# Side-chain swaps in a minibinder against a bacterial cupin

Target, a bacterial cupin: MTHRMKWTQLSESVYAPNSDIVKVDFKDISTLKEKVINSPDKRIRICAHKNSSDHLHEMLIVIAKGSYIRPHKHANKSESFHIIEGLLDVIIFDETGNIREIIPMGSPTSGKCFFYRLLAPHFHTLFLHTELVVFHETTNGPFNKEDTVYASWSPPQAALENVSTFLLDLESRIKLNQTDSII

Starting binder: SEDLTDEELLELYRQQVRSYFEVEQQELLDDGDIDEEEAEENREQMRDFLENVLEEWTGYIDGDGGI

Computed backbone of the complex, before any changes:
Amino acid sequence: MTHRMKWTQLSESVYAPNSDIVKVDFKDISTLKEKVINSPDKRIRICAHKNSSDHLHEMLIVIAKGSYIRPHKHANKSESFHIIEGLLDVIIFDETGNIREIIPMGSPTSGKCFFYRLLAPHFHTLFLHTELVVFHETTNGPFNKEDTVYASWSPPQAALENVSTFLLDLESRIKLNQTDSII
Amino acid sequence: SEDLTDEELLELYRQQVRSYFEVEQQELLDDGDIDEEEAEENREQMRDFLENVLEEWTGYIDGDGGI
């Protein structure tokens, strides 16, 4: 039996480490999977960095289908994803909201791209194909809210009706893109 | 809607984090995963976290880091 708490829960969606040696195992991920369905944004992360001021931020993230990740870009930062489980698309937009690229991603055994790194600021979001996706994200710190620029053509998180419309439209746009690719 | 001072906001975050901790501690005690001595050790760690560490995480508590 474990006798120490491995993580400190900071919010519905965020866990911080309680040790300077950080290890994530299947039980940790399973706990997040159980909690994510009822989380406000349908995503939960374990932070594996020292604190917000660390220069290297690493997170293990569980995200559920239907989570709205407002299209955004990160000024002066890069990010990478390593898919551990599930299937999603990374959607890259131009400045006006047209789809520039769709990157189908999955775990290493899926036969899809499993690692992605964004070297420059591009508007992006995620679109899930499985009920859950588990991935590792790396990005620069220190954390600064002003480094995130939300796309003006996208609805704010709280505009639930507009978000629902946006997500349905996005799904249709993705399918159209893939149909054109096949034919 | 009212602006809180930094100290008032930090105290609200302490209350939030403590609340999550107490729920988890009770679940662990109920399940037999820890005993009362181990729970007290966890409380000592949590007191230190709330006093000396939590302030360095406040940017992440709002939930917008990453992705």

All structures and binding outcomes here are computed predictions, with no measured affinities behind them.

## The binder's two helices

Candidate 1: What do p.Tyr60His and p.Ile61Val, in the binder's second helix, do?

Result: Predicted binding is about unchanged. His60 keeps the tyrosine's hydrogen bond to target His49 and trades the one to His57 for one to Ser52. Val61 still meets target Leu10. The starting binder remains the best design so far.

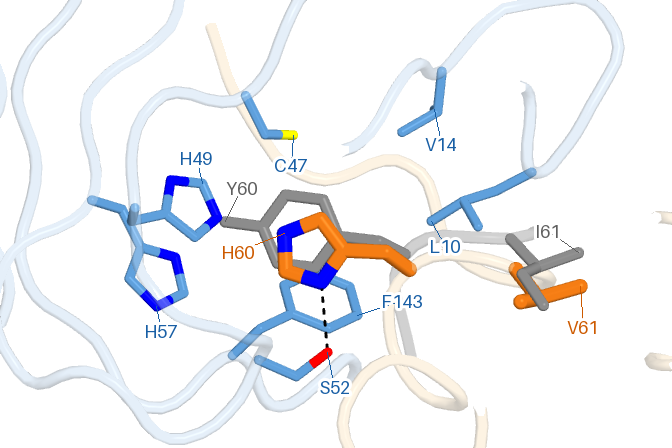
p.Tyr60His and p.Ile61Val near target Leu10, His49 and His57, with old side chains gray, new ones orange and target residues blue. Only one of the repeated predictions is pictured each time, with dashes for its possible hydrogen bonds; the description keeps to bonds found in a majority of the models.

Candidate 2: What about p.Val17Gln in the first helix, with p.Asp33His in the connecting loop?

Result: The candidate is predicted to bind far worse, and no reliable complex emerges. Val17 rested on target Leu10, while Asp33 only grazed target His3. A polar glutamine may suit that hydrophobic contact poorly, though neither swap is isolated.

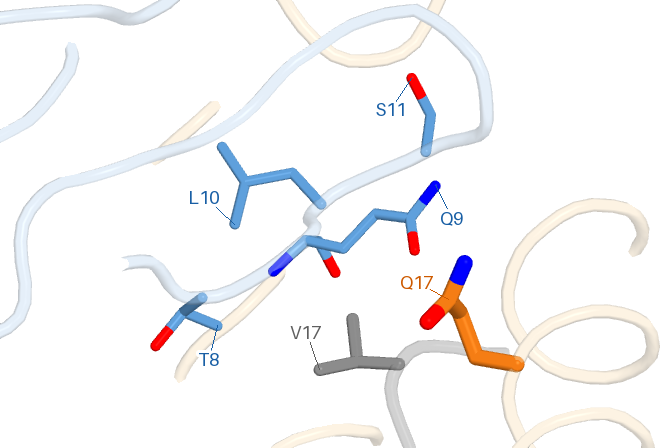
p.Val17Gln beside target Thr8 to Ser11.

Candidate 3: How do p.Asn42Ile and p.Ile61Val, both in the second helix, fare?

Result: The modelled interaction gets weaker. Ile42 meets target Met5 as asparagine did, but Val61 now hardly reaches target Leu10. Valine was tolerated in candidate 1, so the cause may be Ile42 or the pairing.

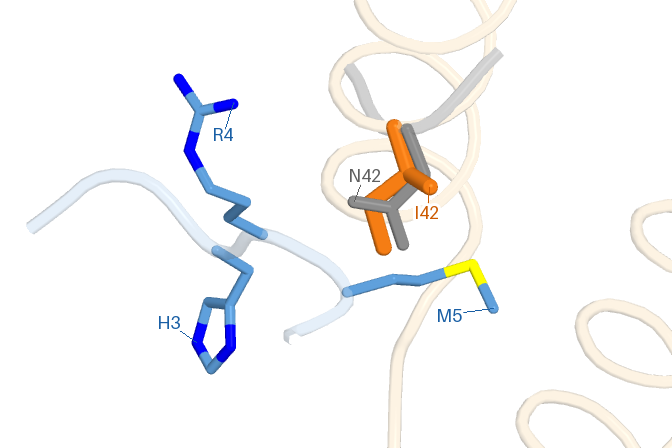
p.Asn42Ile near target His3, Arg4 and Met5.

Candidate 4: What follows from p.Glu24Asp in the first helix and p.Tyr60Leu in the second?

Result: The pair performs about as before in silico. The shorter Asp24 loses target Met5, and Leu60 cannot hydrogen-bond to the target's histidines. Binder Asp64 gains a salt bridge to target Arg43, possibly compensating, although it also nears the like-charged target Asp41.

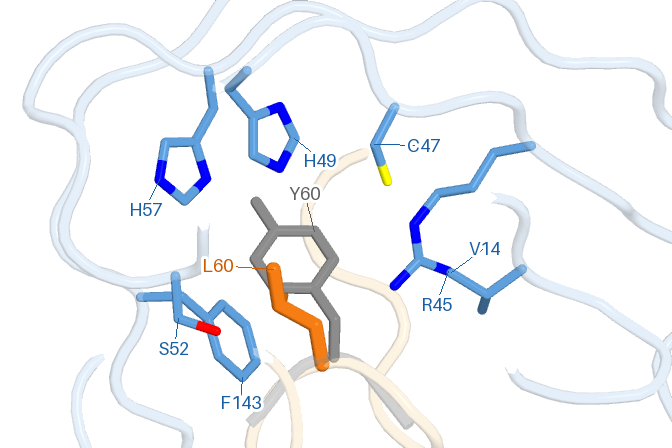
p.Tyr60Leu among target His49, Ser52, His57 and Phe143.

Candidate 5: And p.Tyr20Leu with p.Glu24Gln, along the first helix?

Result: Predicted binding worsens. Leu20 loses the tyrosine's packing on target Leu10 and its hydrogen bond to the Glu12 backbone, while Gln24 only brushes target Met5. Losing Met5 was tolerated in candidate 4, which suggests that the missing ring matters more.

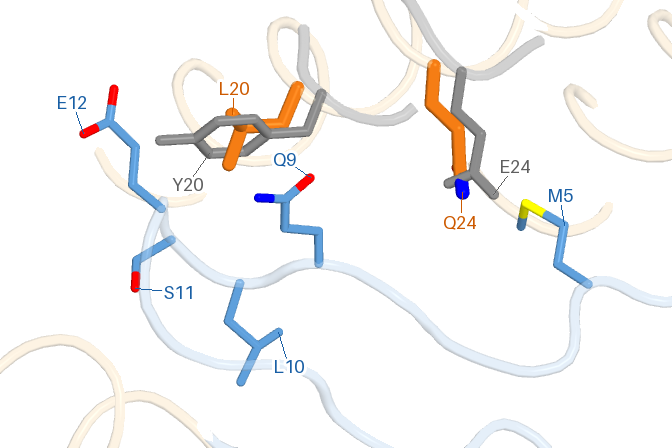
p.Tyr20Leu and p.Glu24Gln near target Met5 and Gln9 to Glu12.

## The tail and the connecting loop

Candidate 6: What happens with p.Gly59Pro, late in the second helix, and p.Gly65Ala in the C-terminal tail?

Result: The modelled interaction gets stronger. Pro59 packs against target Ser52 and Phe143, which glycine only skimmed. Ala65 keeps a backbone hydrogen bond to target Arg45 and adds contact with Phe143, while binder Asp64 gains a salt bridge to target Arg43. Replacing flexible glycines plausibly fills space and steadies this stretch. Both swaps are carried forward in the best design so far.

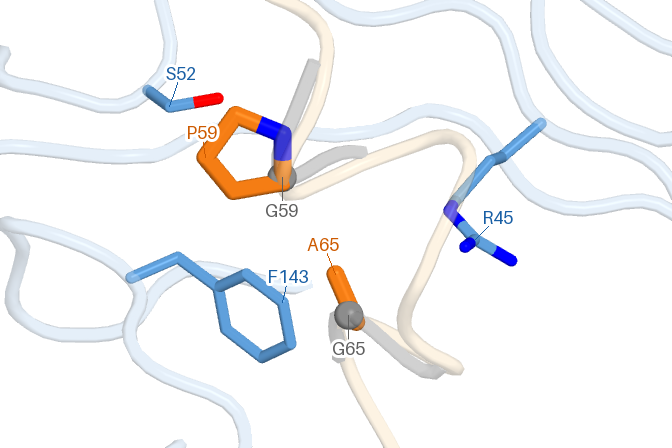
p.Gly59Pro and p.Gly65Ala beside target Arg45, Ser52 and Phe143.

Candidate 7: What comes of p.Ile34Thr in the connecting loop and p.Glu38Gln just beyond it?

Result: Predicted binding holds level, so neither is kept. Both original residues had little contact in the current model. Gln38 now lies against target Thr2 and His3, and Thr34 grazes them, but this chain end may be too mobile to reward contact.

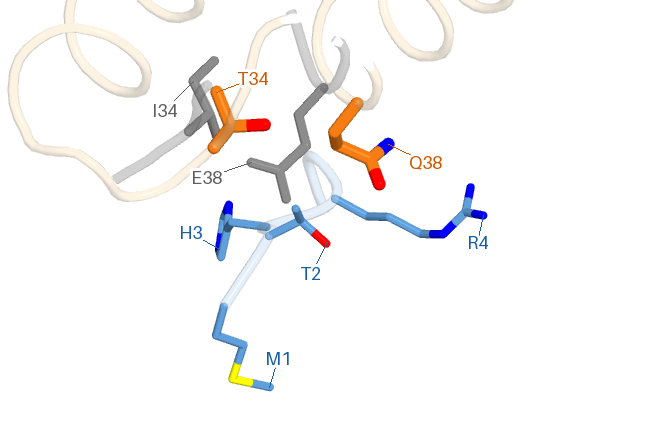
p.Ile34Thr and p.Glu38Gln near target Met1 to Arg4.

Candidate 8: How does p.Tyr60Phe in the second helix fare with p.Asp64Glu in the tail?

Result: This design underperforms in silico. Phe60 keeps most of the packing but lacks the hydroxyl that bonded to target His49 and His57. Glu64 loses aspartate's salt bridges to target Arg43 and Arg45, and binder Ala65 loses its bond to Arg45. Since Leu60 managed without the hydroxyl, the loosened tail may contribute.

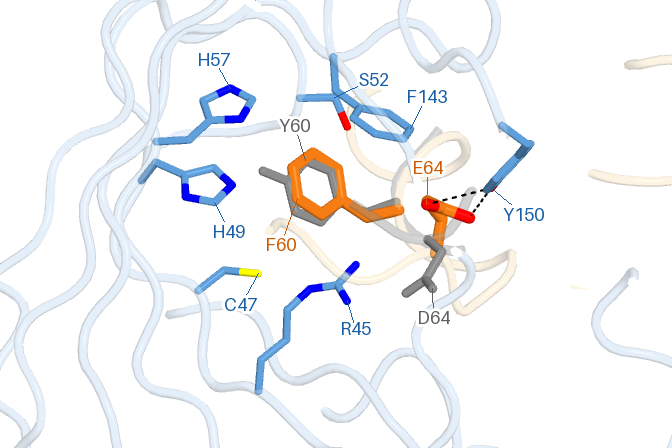
p.Tyr60Phe and p.Asp64Glu near target Arg45, His49, His57 and Phe143.

## Aromatic side chains and their surroundings

Candidate 9: What do p.Tyr20Met and p.Trp57Thr, one in each helix, do?

Result: The modelled interaction gets much weaker, leaving no dependable binding pose. Trp57 spanned target Leu10, Ala16, Pro17, Cys47 and His49 to Asn51, a surface threonine is probably too small to cover. Tyr20's ring disappears too, so the loss cannot be assigned to either alone.

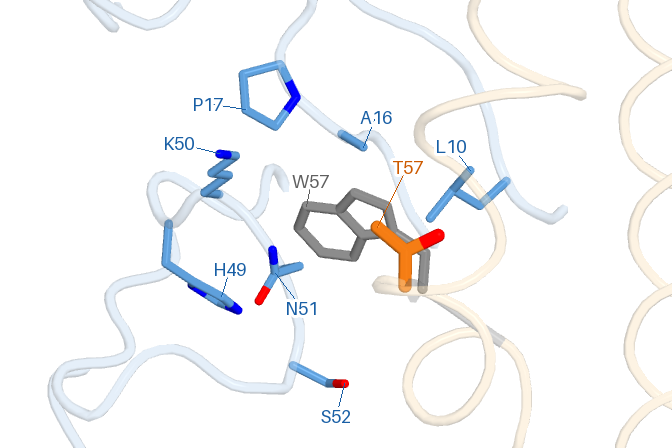
p.Trp57Thr among target Leu10, Pro17, His49 and Asn51.

Candidate 10: What about p.Tyr20Phe in the first helix and p.Gly66Asp in the tail?

Result: Predicted binding barely moves. Phe20 gives up the hydrogen bonds to target Glu12 but still covers Gln9 to Ser11, suggesting that the ring outweighs the hydroxyl. Asp66 adds a hydrogen bond to target His74, while the tail loses bonds to target Arg43 and Glu137.

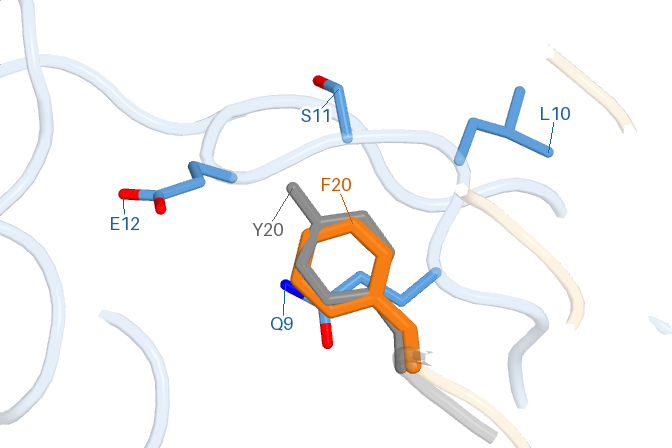
p.Tyr20Phe beside target Gln9 to Glu12.

Candidate 11: How do p.Glu38Leu and p.Met46His, in the second helix, compare?

Result: They roughly match the best design so far in silico. Residue 38 goes from grazing target Met1 to packing on Arg4, and His46, like methionine, scarcely meets target Thr8. Both positions appear peripheral.

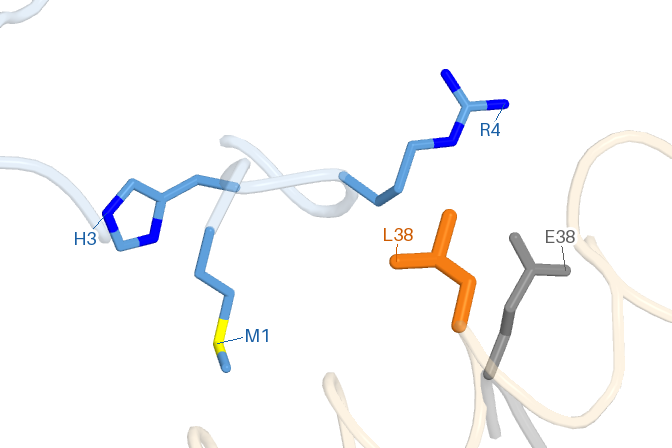
p.Glu38Leu near target Met1, His3 and Arg4.

Candidate 12: What follows from p.Phe49His in the second helix and p.Gly66Trp in the tail?

Result: This candidate is predicted to bind much worse. The more polar His49 loses phenylalanine's packing on target Thr8 and Leu10. Trp66 makes only glancing contacts, and binder Ala65 loses hold of target Arg45 and Phe143. Either lost hydrophobic packing or a displaced tail could be responsible.

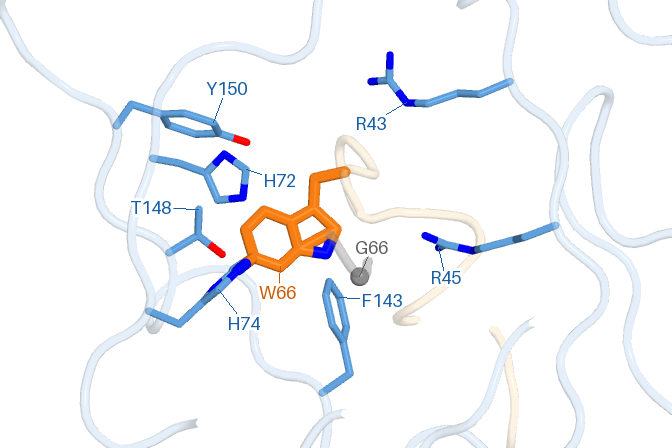
p.Gly66Trp near target Arg43, Arg45 and Phe143, with the old binder overlaid on the new pose.

Candidate 13: And p.Tyr20Phe in the first helix with p.Glu41Lys in the second?

Result: The modelled interaction stays about as strong. Phe20 again forgoes the bonds to target Glu12, and this time its Leu10 contact, while still lying along Gln9, Ser11 and Glu12. Glu41 merely brushed target Thr2 and His3, and Lys41 makes no lasting contact.

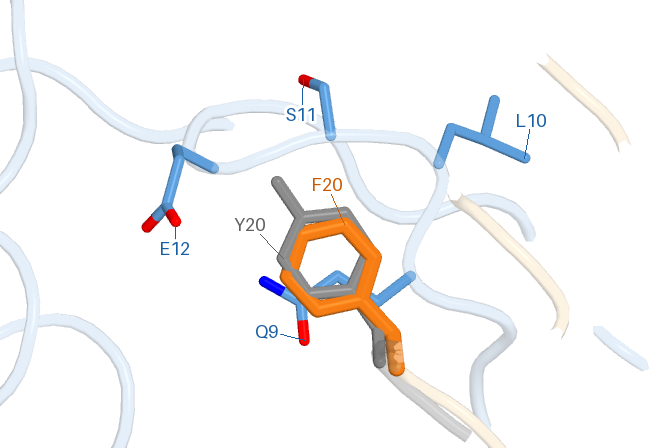
p.Tyr20Phe alongside target Gln9, Leu10, Ser11 and Glu12.

Candidate 14: What happens with p.Glu24Ser in the first helix and p.Glu56Arg in the second?

Result: Little changes in predicted binding. Ser24 lets go of target Met5. Arg56 preserves the packing on target Asn51 and the hydrogen bonds to Ser52. Those bonds use the binder's backbone, which probably explains why reversing the charge is tolerated.

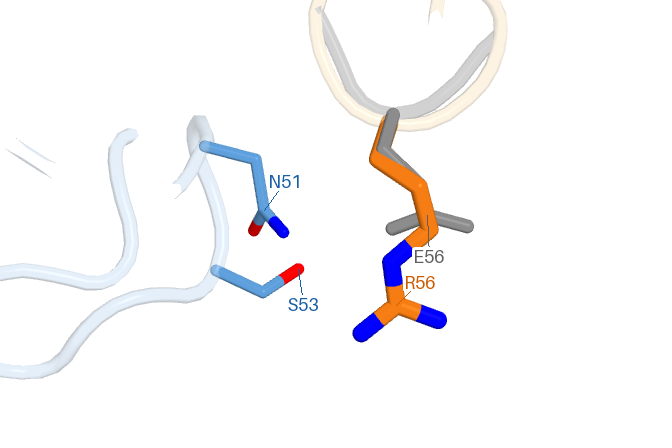
p.Glu56Arg beside target Asn51 and Ser53.

Candidate 15: How do p.Glu38Asp and p.Phe49Leu, both in the second helix, fare?

Result: The design is predicted to bind worse. Asp38 picks up target His3, but Leu49 reaches only target Thr8, losing Leu10. Binder Tyr20 also loses a bond to target Glu12. Other swaps at 38 were tolerated, making the smaller residue at 49 the likelier cause.

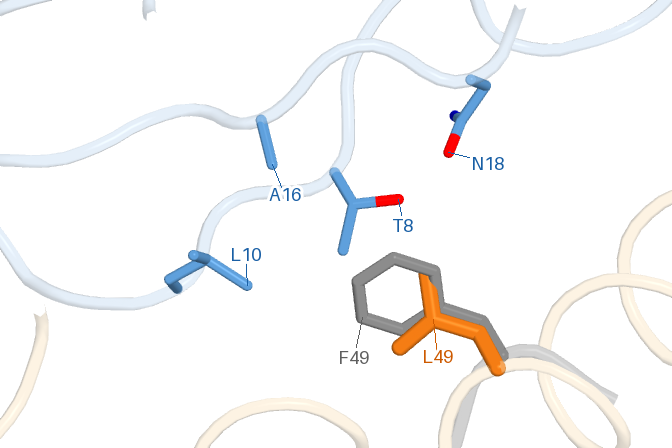
p.Phe49Leu near target Thr8, Leu10, Ala16 and Asn18.

## Around target Arg45 and Leu10

Candidate 16: What comes of p.Gln16Asn in the first helix and p.Gly66Tyr in the tail?

Result: In silico, it is about a tie. The shorter Asn16 loses the hydrogen bond to target Leu10's backbone. Tyr66 packs on target Arg45, Met59 and Phe143, though binder Ala65 loses its Arg45 bond. Bulk at 66 therefore seems tolerable, pointing more toward position 49 in candidate 12.

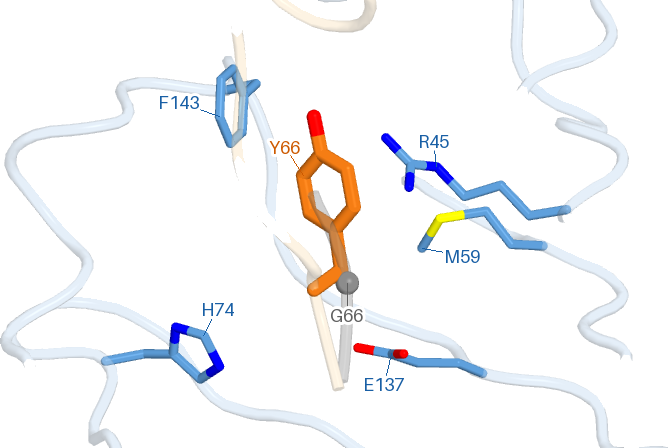
p.Gly66Tyr among target Arg45, Met59 and Phe143.

Candidate 17: What do p.Gln45Met in the second helix and p.Ala65Ser in the tail do?

Result: Predicted binding is essentially the same. Met45 reaches target Asn18, where glutamine had no stable contact. Ser65 retains alanine's contacts and adds a side-chain hydrogen bond to target Arg45. The contacts do not explain why these additions bring no gain.

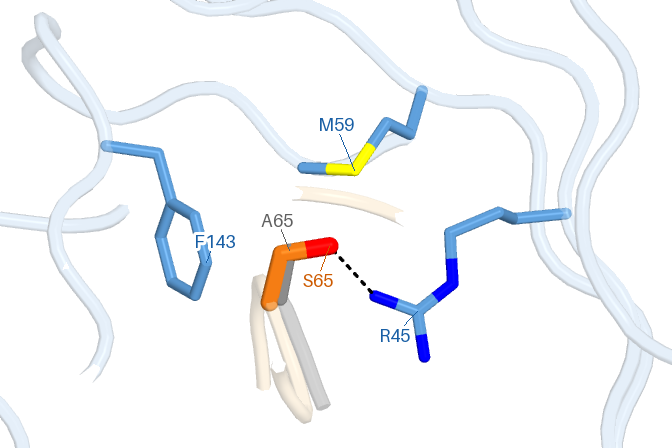
p.Ala65Ser beside target Arg45, Met59 and Phe143.

Candidate 18: What about p.Ile61Leu in the second helix and p.Asp64Glu in the tail?

Result: The pair outperforms the best design so far in silico, and both swaps are kept. Leu61 maintains the packing on target Leu10. Glu64 preserves the salt bridges to target Arg43 and Arg45 and also packs against both, perhaps through its extra length. It lacked these bridges in candidate 8, so its value seems to depend on its neighbors.

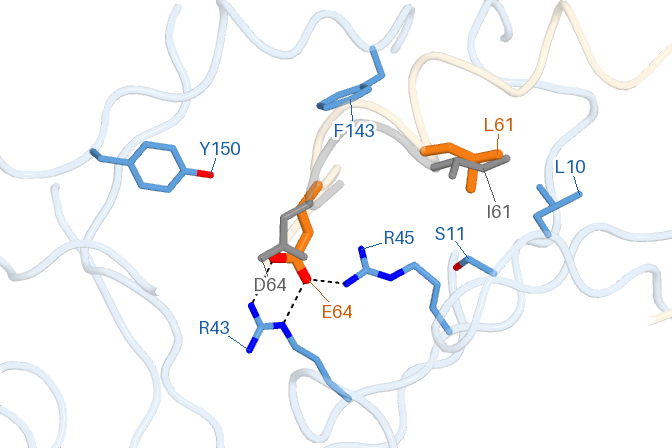
p.Ile61Leu and p.Asp64Glu near target Leu10, Arg43 and Arg45.

## What this target wants from a binder

Candidate 18 is the best overall, carrying p.Gly59Pro, p.Ile61Leu, p.Asp64Glu and p.Gly65Ala, and is predicted to bind better than the start.

Final binder: SEDLTDEELLELYRQQVRSYFEVEQQELLDDGDIDEEEAEENREQMRDFLENVLEEWTPYLDGEAGI

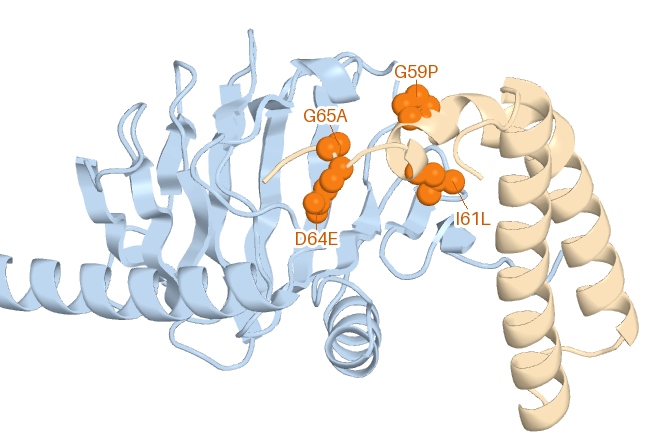
The final complex, with the target pale blue, the binder pale orange and side chains that differ from the start as orange spheres.

The predictions favor a hydrophobic cluster around target Leu10: binder Val17, Phe49, Trp57 and Leu61, with an aromatic ring at 20. Binder Tyr60 hydrogen-bonds to target His49 and His57, although histidine and leucine were tolerated there.

Toward the tail, they favor proline at 59, a small side chain such as alanine or serine at 65, and an acid at 64 that reaches target Arg43 and Arg45. Binder Ile67, never varied, bonds through its backbone to target His72, His74, His124 and Glu137.

Binder positions 24, 38, 41 and 56 appear permissive, and extra contact with the target's N-terminus brings no predicted gain. Because swaps came in pairs, individual effects remain inferences, but the predictions favor avoiding smaller or more polar replacements at 17, 49 and 57, and keeping the ring at 20.